# Side-chain swaps in a minibinder against FliS

The starting design was a 71-residue minibinder whose two helices lay against a helical face of the flagellar protein FliS from Acidithiobacillus thiooxidans.

Target sequence: MHHTLKQSARDQSLDSIQETDFSLMQLGLEGVVAYLTRIQNALEHRDYVAKRVAVERAEQLVQHLLLHLGAETQKAVILRLDRLYRYLLLKLARCNMFNDMEALYGCEPIIADLRLEWAIVQGERRDEDVRFSRLIDFDDMLTG

Starting sequence: MTKAERERKLERQEAMLIILLAQFTDKVATGERTAGSAQEFRDLRAFRRNRAETKRLLAGTRRQLRELRAA

Predicted starting complex, target first:
Amino acid sequence: MHHTLKQSARDQSLDSIQETDFSLMQLGLEGVVAYLTRIQNALEHRDYVAKRVAVERAEQLVQHLLLHLGAETQKAVILRLDRLYRYLLLKLARCNMFNDMEALYGCEPIIADLRLEWAIVQGERRDEDVRFSRLIDFDDMLTG
Amino acid sequence: MTKAERERKLERQEAMLIILLAQFTDKVATGERTAGSAQEFRDLRAFRRNRAETKRLLAGTRRQLRELRAA
């Protein structure tokens, strides 16, 4: 029971998200914004080949960010991040299929929400580090 | 996390950083040729900062992969 409880707590924690992950996610979002600018310019000039290339590269980048989250956490903030990345992919697909400028403009508030949620994850990770240190000390007493 | 899971995560991270480095390098090159407005110079500074951070993370990621694979 104790081992199972500790494993469940650790499996649901944010300790799989390292400090370098926050820098990586920030850079990834900046890269997506740069592609959105290219998509907008391509659509404004009706350059549909350039639009498709830029959308496909933006989609690849967003898919990398989504896969990097990992699939097994049930923390509410991670589930919100997953949904936001998937919603961003939907908007990009609409840009690509329908040349939908409104879908493109809708990406910016999703990016803003992603930045906010990553800030929340960073705060929760620090809180969990404190709690995990106390849990490890307790476990060492029981096993030592 | 298992060694295999950690290796896959680092490989995905490396792939993403290679993509980002190419993009920010291109944005820096474009900005250095064409920036003229105050906003464009602020953008260029941000792209340079992002390129530098991407290079640091890529080097660190590759080092971690070498260390993991050597163990």

The binder's first helix made most of the contacts, setting M16, L17, L20 and F24 against a largely nonpolar target surface around L24, L27 and L61. Its second helix touched the target's S23 and L27. Every structure and outcome here was computed, and none was measured. Each variant was compared with the template, the best design up to that point.

## I19->N

The binder's I19 only grazed the target's Y35 and H64. With asparagine there, the binder was predicted to hold on more loosely than the template. No reliable pose emerged, leaving the cause unclear.

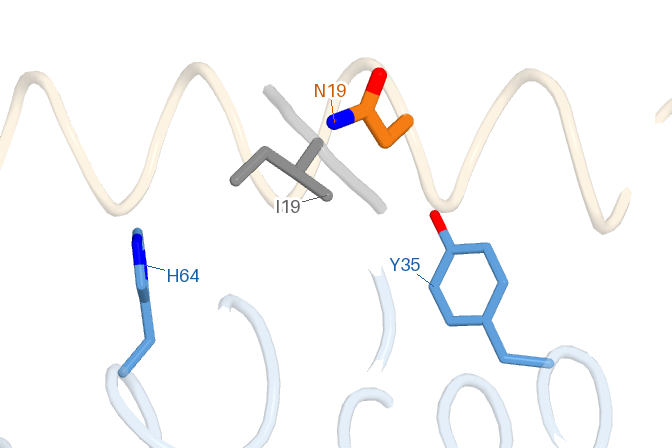
I19->N near the target's Y35 and H64, with the old side chain gray, the new one orange and target residues blue. The close-ups each come from a single predicted structure, whose polar contacts are dashed; the text goes by what most predictions agree on, which may be fewer bonds.

## Q23->E

The binder's Q23 lay against the target's G31 and Y35, hydrogen-bonding to the G31 backbone. The swap was predicted to enhance binding greatly and became the template. Glutamate packed against A34 and Y35 and formed a salt bridge with R38, so complementary charge probably helped. The binder's I19 also gained contacts with Y35 and Q60.

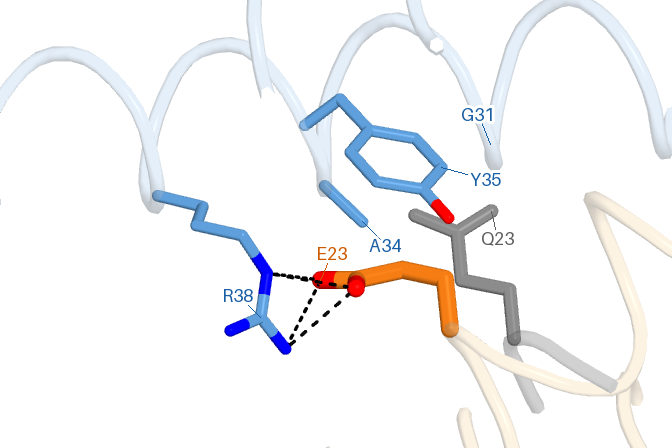
Q23->E with the target's G31, A34, Y35 and R38.

## M16->F

The binder's M16 rested on the target's L24, H64 and L65. The phenylalanine variant won on predicted affinity and was carried forward. Its ring kept those contacts and added G28 and L61, apparently filling this nonpolar hollow more completely.

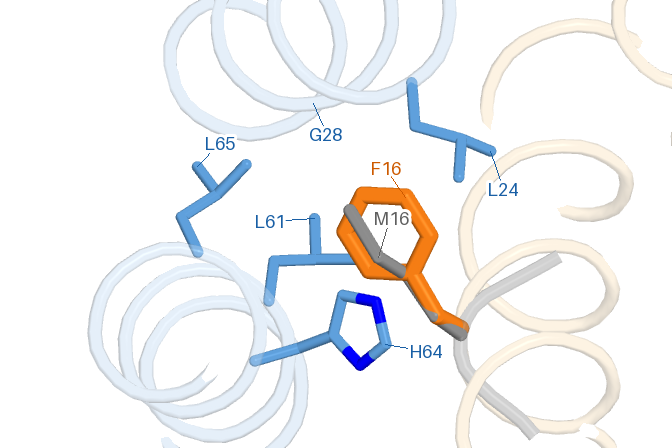
M16->F among the target's L24, G28, L61, H64 and L65.

## F16->L + L17->M + T54->N + L57->Q

The binder's F16 filled that hollow and L17 touched the target's L24, while T54 and L57 brushed L27. This variant was expected to bind far worse and had no dependable pose. Losing the ring may have mattered, but no swap was isolated.

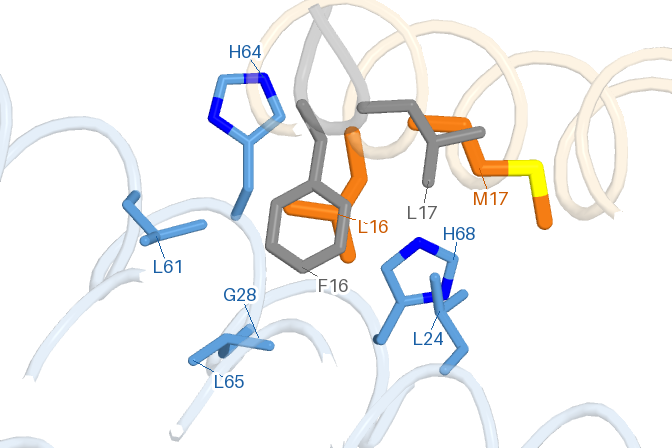
F16->L + L17->M with the target's L24, G28, L61, H64, L65 and H68.

## F24->Y

The binder's F24 lay across the target's L27, E30 and G31. With tyrosine, the modelled hold was far looser. Y24 hydrogen-bonded to the backbone of L27 and G31, but the binder's F16 lost G28 and L61. Accommodating the hydroxyl may have disturbed the packing in this template.

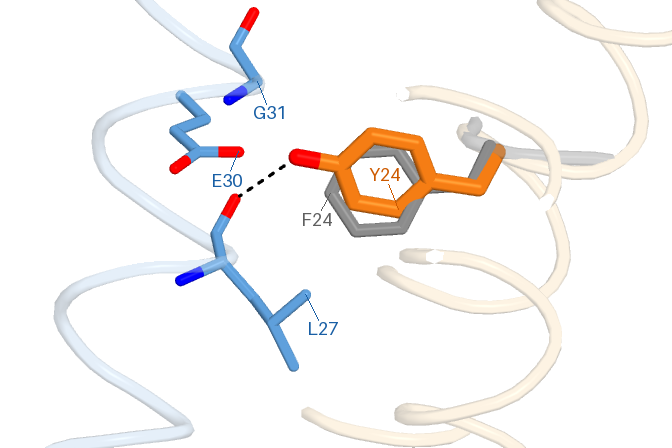
F24->Y by the target's L27, E30 and G31, with the old binder superposed on the new pose.

## D26->G

The binder's D26 formed a salt bridge with the target's R38. Glycine was predicted to reduce binding sharply. It made no lasting contact, and both the lost charge and glycine's tendency to loosen helices could have contributed.

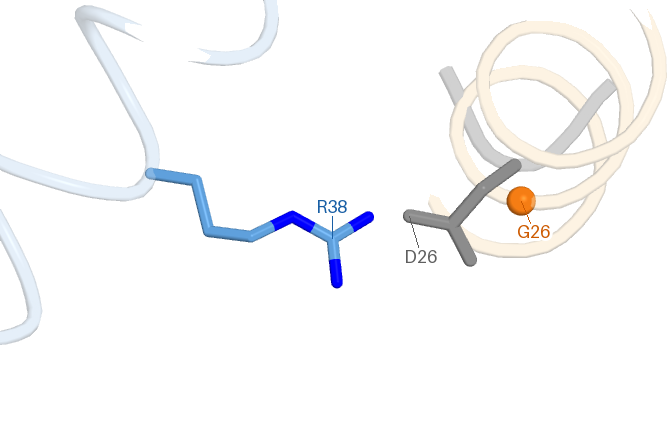
D26->G beside the target's R38.

## F16->H

The binder's F16 sat among the target's L24, L61 and L65. The histidine variant lost heavily on predicted affinity and yielded no trustworthy pose. A smaller, polar ring probably suited these leucines poorly.

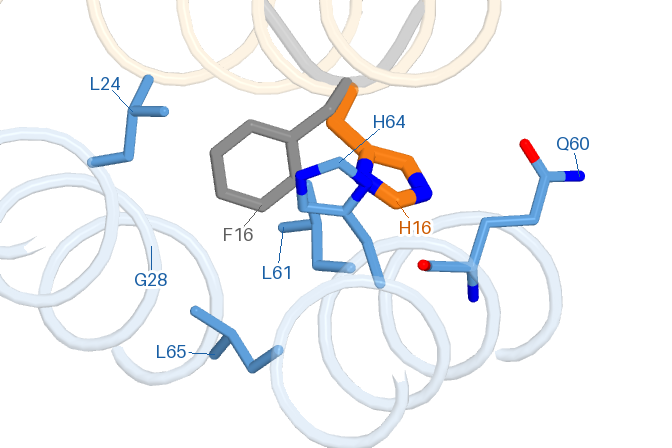
F16->H superposed on the earlier pose, with the target's L24, G28, Q60, L61, H64 and L65.

## L17->V

The binder's L17 leaned on the target's L24. The valine variant was expected to bind much worse. V17 scarcely reached L24, suggesting that it was too short; its branching near the backbone is also less favorable in helices.

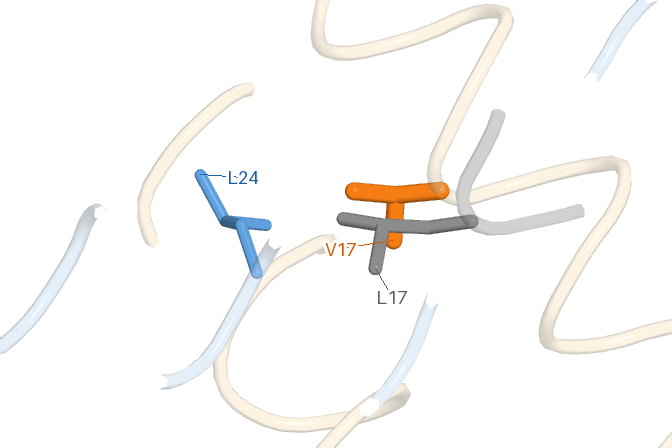
L17->V beside the target's L24.

## K27->P

The binder's K27 touched the target's A34, close to the like-charged R38. With proline, the computed hold was much looser. P27 had no stable contact, and distortion of the helix probably outweighed any relief from charge repulsion.

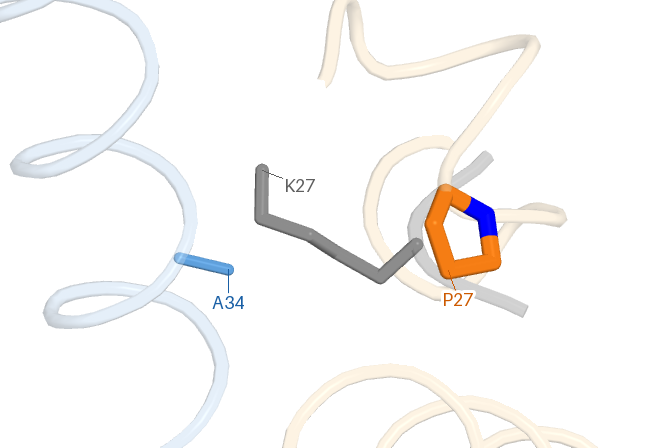
K27->P beside the target's A34.

## R12->F + Q13->V + E23->W + E53->R

The binder's R12, Q13 and E53 touched the target's L67, L24 and L27, respectively, and E23 paired with R38. Together the swaps were predicted to reduce binding greatly. No credible pose was found, so removal of the acid at 23 remained only one possible cause.

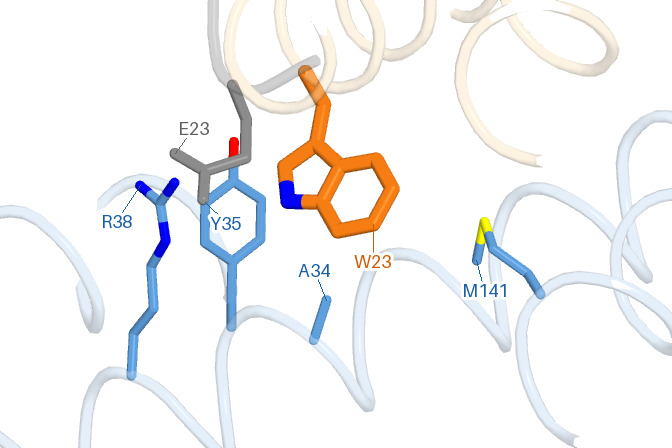
E23->W with the target's A34, Y35, R38 and M141.

## Q13->I + I19->M + E23->V + D26->Y

The binder's Q13 touched the target's L24, I19 contacted Y35, R57, Q60 and L61, and E23 and D26 both paired with R38. The variant lost badly on predicted affinity, and its pose was uncertain. Stripping both acids from beside the arginine was a plausible, though unisolated, cause.

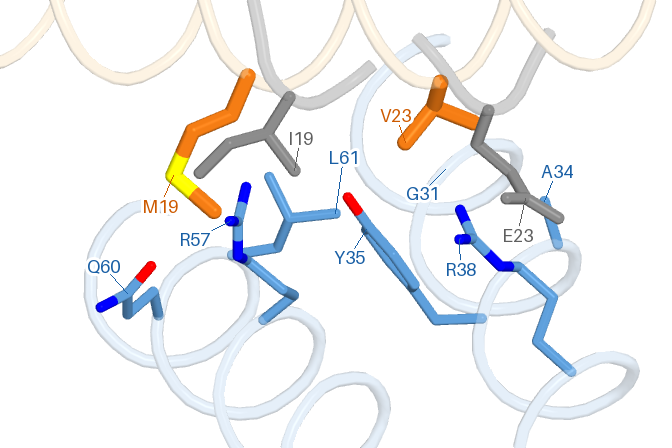
I19->M + E23->V with the target's G31, A34, Y35, R38, R57, Q60 and L61.

## R12->N + E53->Q + T54->I + L57->M

The binder's R12 met the target's L67 and E53 met L27, while T54 and L57 made only glancing contact. The variant was expected to bind far worse. N12 shifted to H64, Q53 hydrogen-bonded to S23, I54 reached L27 and M57 reached L24. The first helix lost contacts at Q13 and I19, perhaps offsetting these gains.

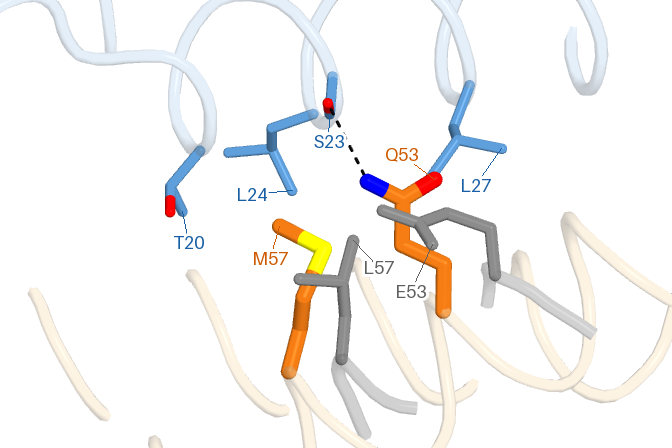
L57->M + E53->Q with the target's T20, S23, L24 and L27.

## N50->Y

The binder's N50 rested on the target's L27. With tyrosine, the predicted hold was about as tight as before, and the template stayed. The ring kept L27 and added E30, apparently to little benefit.

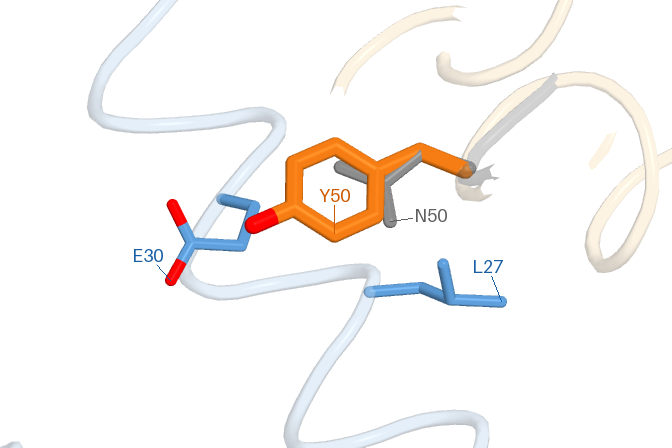
N50->Y with the target's L27 and E30.

## K9->Y + E23->D + F24->Y + K27->F

The binder's K9 had no persistent contact in this template. E23 paired with the target's R38, F24 covered L27, E30 and G31, and K27 touched A34. The combination was predicted to enhance binding and became the template.

Y9 packed against the target's I17 and hydrogen-bonded to D21, D23 hydrogen-bonded to Y35, and Y24 again bonded to the backbone of L27 and G31. F27 spread over G31, A34, Y35 and R38, replacing a repulsive charge with broad packing, while the binder's D26 gained a salt bridge to R57. No single swap could be credited, but the earlier loss with F24->Y suggested that its effect depended on, or was outweighed by, the others.

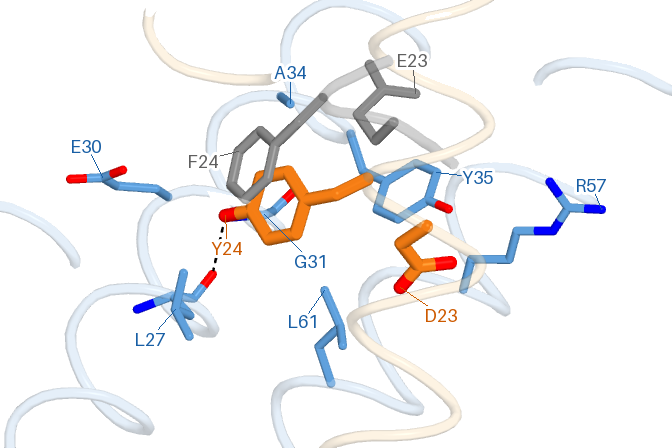
F24->Y + E23->D with the target's L27, E30, G31, A34, Y35, R57 and L61.

## Y9->I + F27->Y + N50->Y + L57->Q

The binder's Y9 engaged the target's I17 and D21, F27 covered the patch around A34, N50 hydrogen-bonded to E30, and L57 skimmed T20, S23 and L27. The variant lost heavily on predicted affinity. Without a reliable pose, the loss could not be traced.

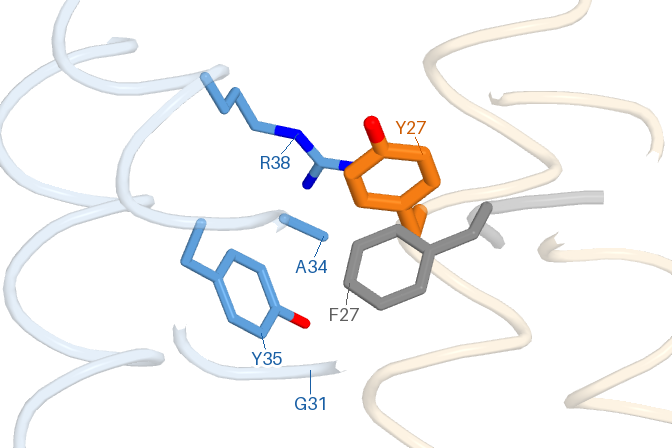
F27->Y with the target's G31, A34, Y35 and R38.

## E53->L

The binder's E53 lightly touched the target's S23 and L27. The leucine variant was expected to bind about the same and was not retained. It packed against L27, but this peripheral contact seemed to add little.

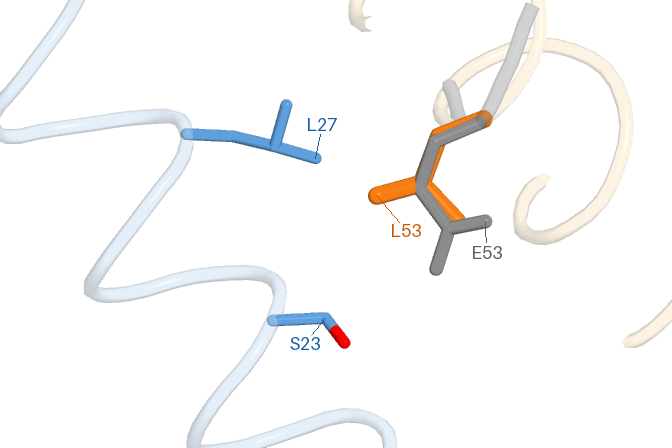
E53->L with the target's S23 and L27.

## R12->K + D26->Y + F27->Y + E53->K

The binder's R12 engaged the target's L67 and H68, D26 paired with R38 and R57, F27 covered the A34 patch, and E53 grazed L27. After the swaps, the modelled hold was far looser. Y27 kept its packing and added a hydrogen bond to the G31 backbone, and K53 met L27. However, K12 hardly touched the target and Y26 merely rested on R57. The lost salt bridges probably contributed, consistent with D26->G.

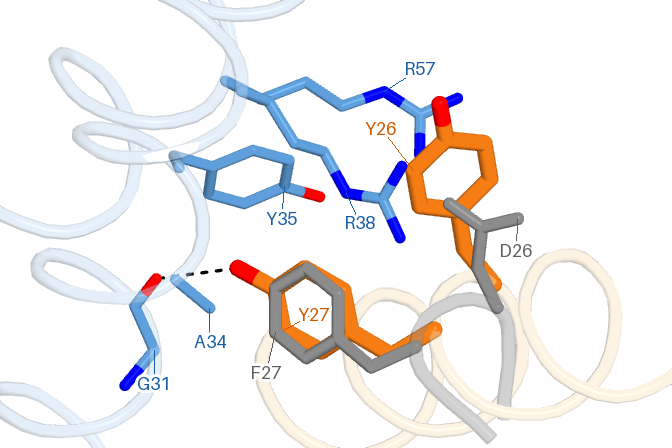
F27->Y + D26->Y with the target's G31, A34, Y35, R38 and R57.

## N50->F

The binder's N50 touched the target's L27 and hydrogen-bonded to E30. Phenylalanine was predicted to reduce binding sharply and gave no dependable pose. Since tyrosine had been tolerated in an earlier template, the missing polar group may have mattered more than bulk.

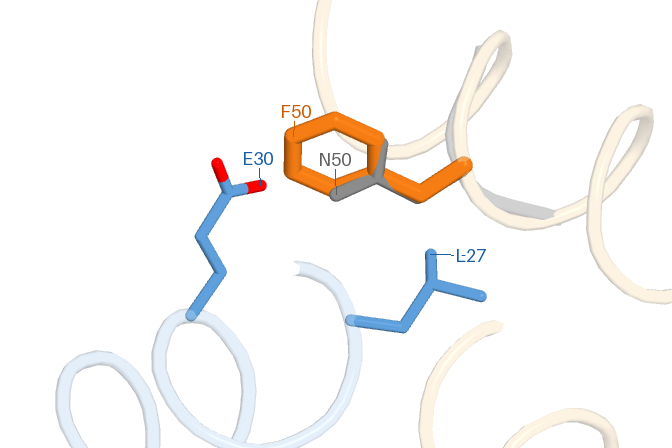
N50->F superposed on the earlier pose, with the target's L27 and E30.

## The final design and what the predictions favored

The best design differed from the start by K9->Y + M16->F + Q23->D + F24->Y + K27->F. It was predicted to bind far better, with a confidently modelled interface.

Final sequence: MTKAERERYLERQEAFLIILLADYTDFVATGERTAGSAQEFRDLRAFRRNRAETKRLLAGTRRQLRELRAA

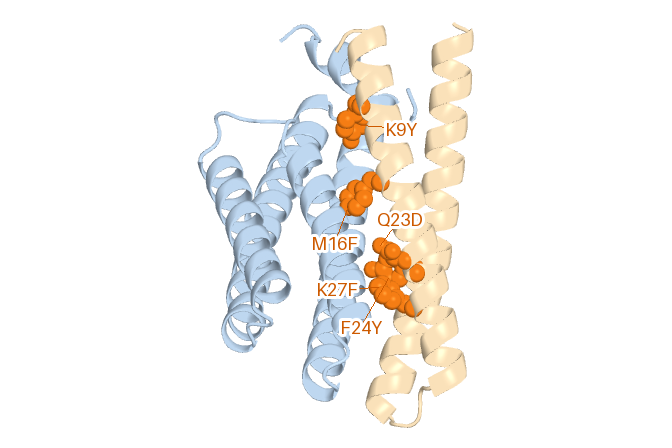
The final complex, with the target pale blue, the binder pale orange and the changed side chains as orange spheres.

The predictions favored a nonpolar core on the binder's first helix: phenylalanine at 16 against the target's L24, H64 and L65, leucine at 17, and isoleucine at 19, alongside the untested L20. Beside that core, they favored acids at 23 and 26, facing the target's Y35, R38 and R57. Aromatic residues at 9, 24 and 27 were supported only as a group, together with D23. On the second helix, added packing brought no predicted gain, and position 50 appeared to prefer a hydrogen-bonding side chain near the target's E30.

The predictions argued against polar residues at 16 or 19, a shorter side chain at 17, tyrosine at 24 on its own, removal of the acid at 26, and glycine or proline in this stretch of the binding helix.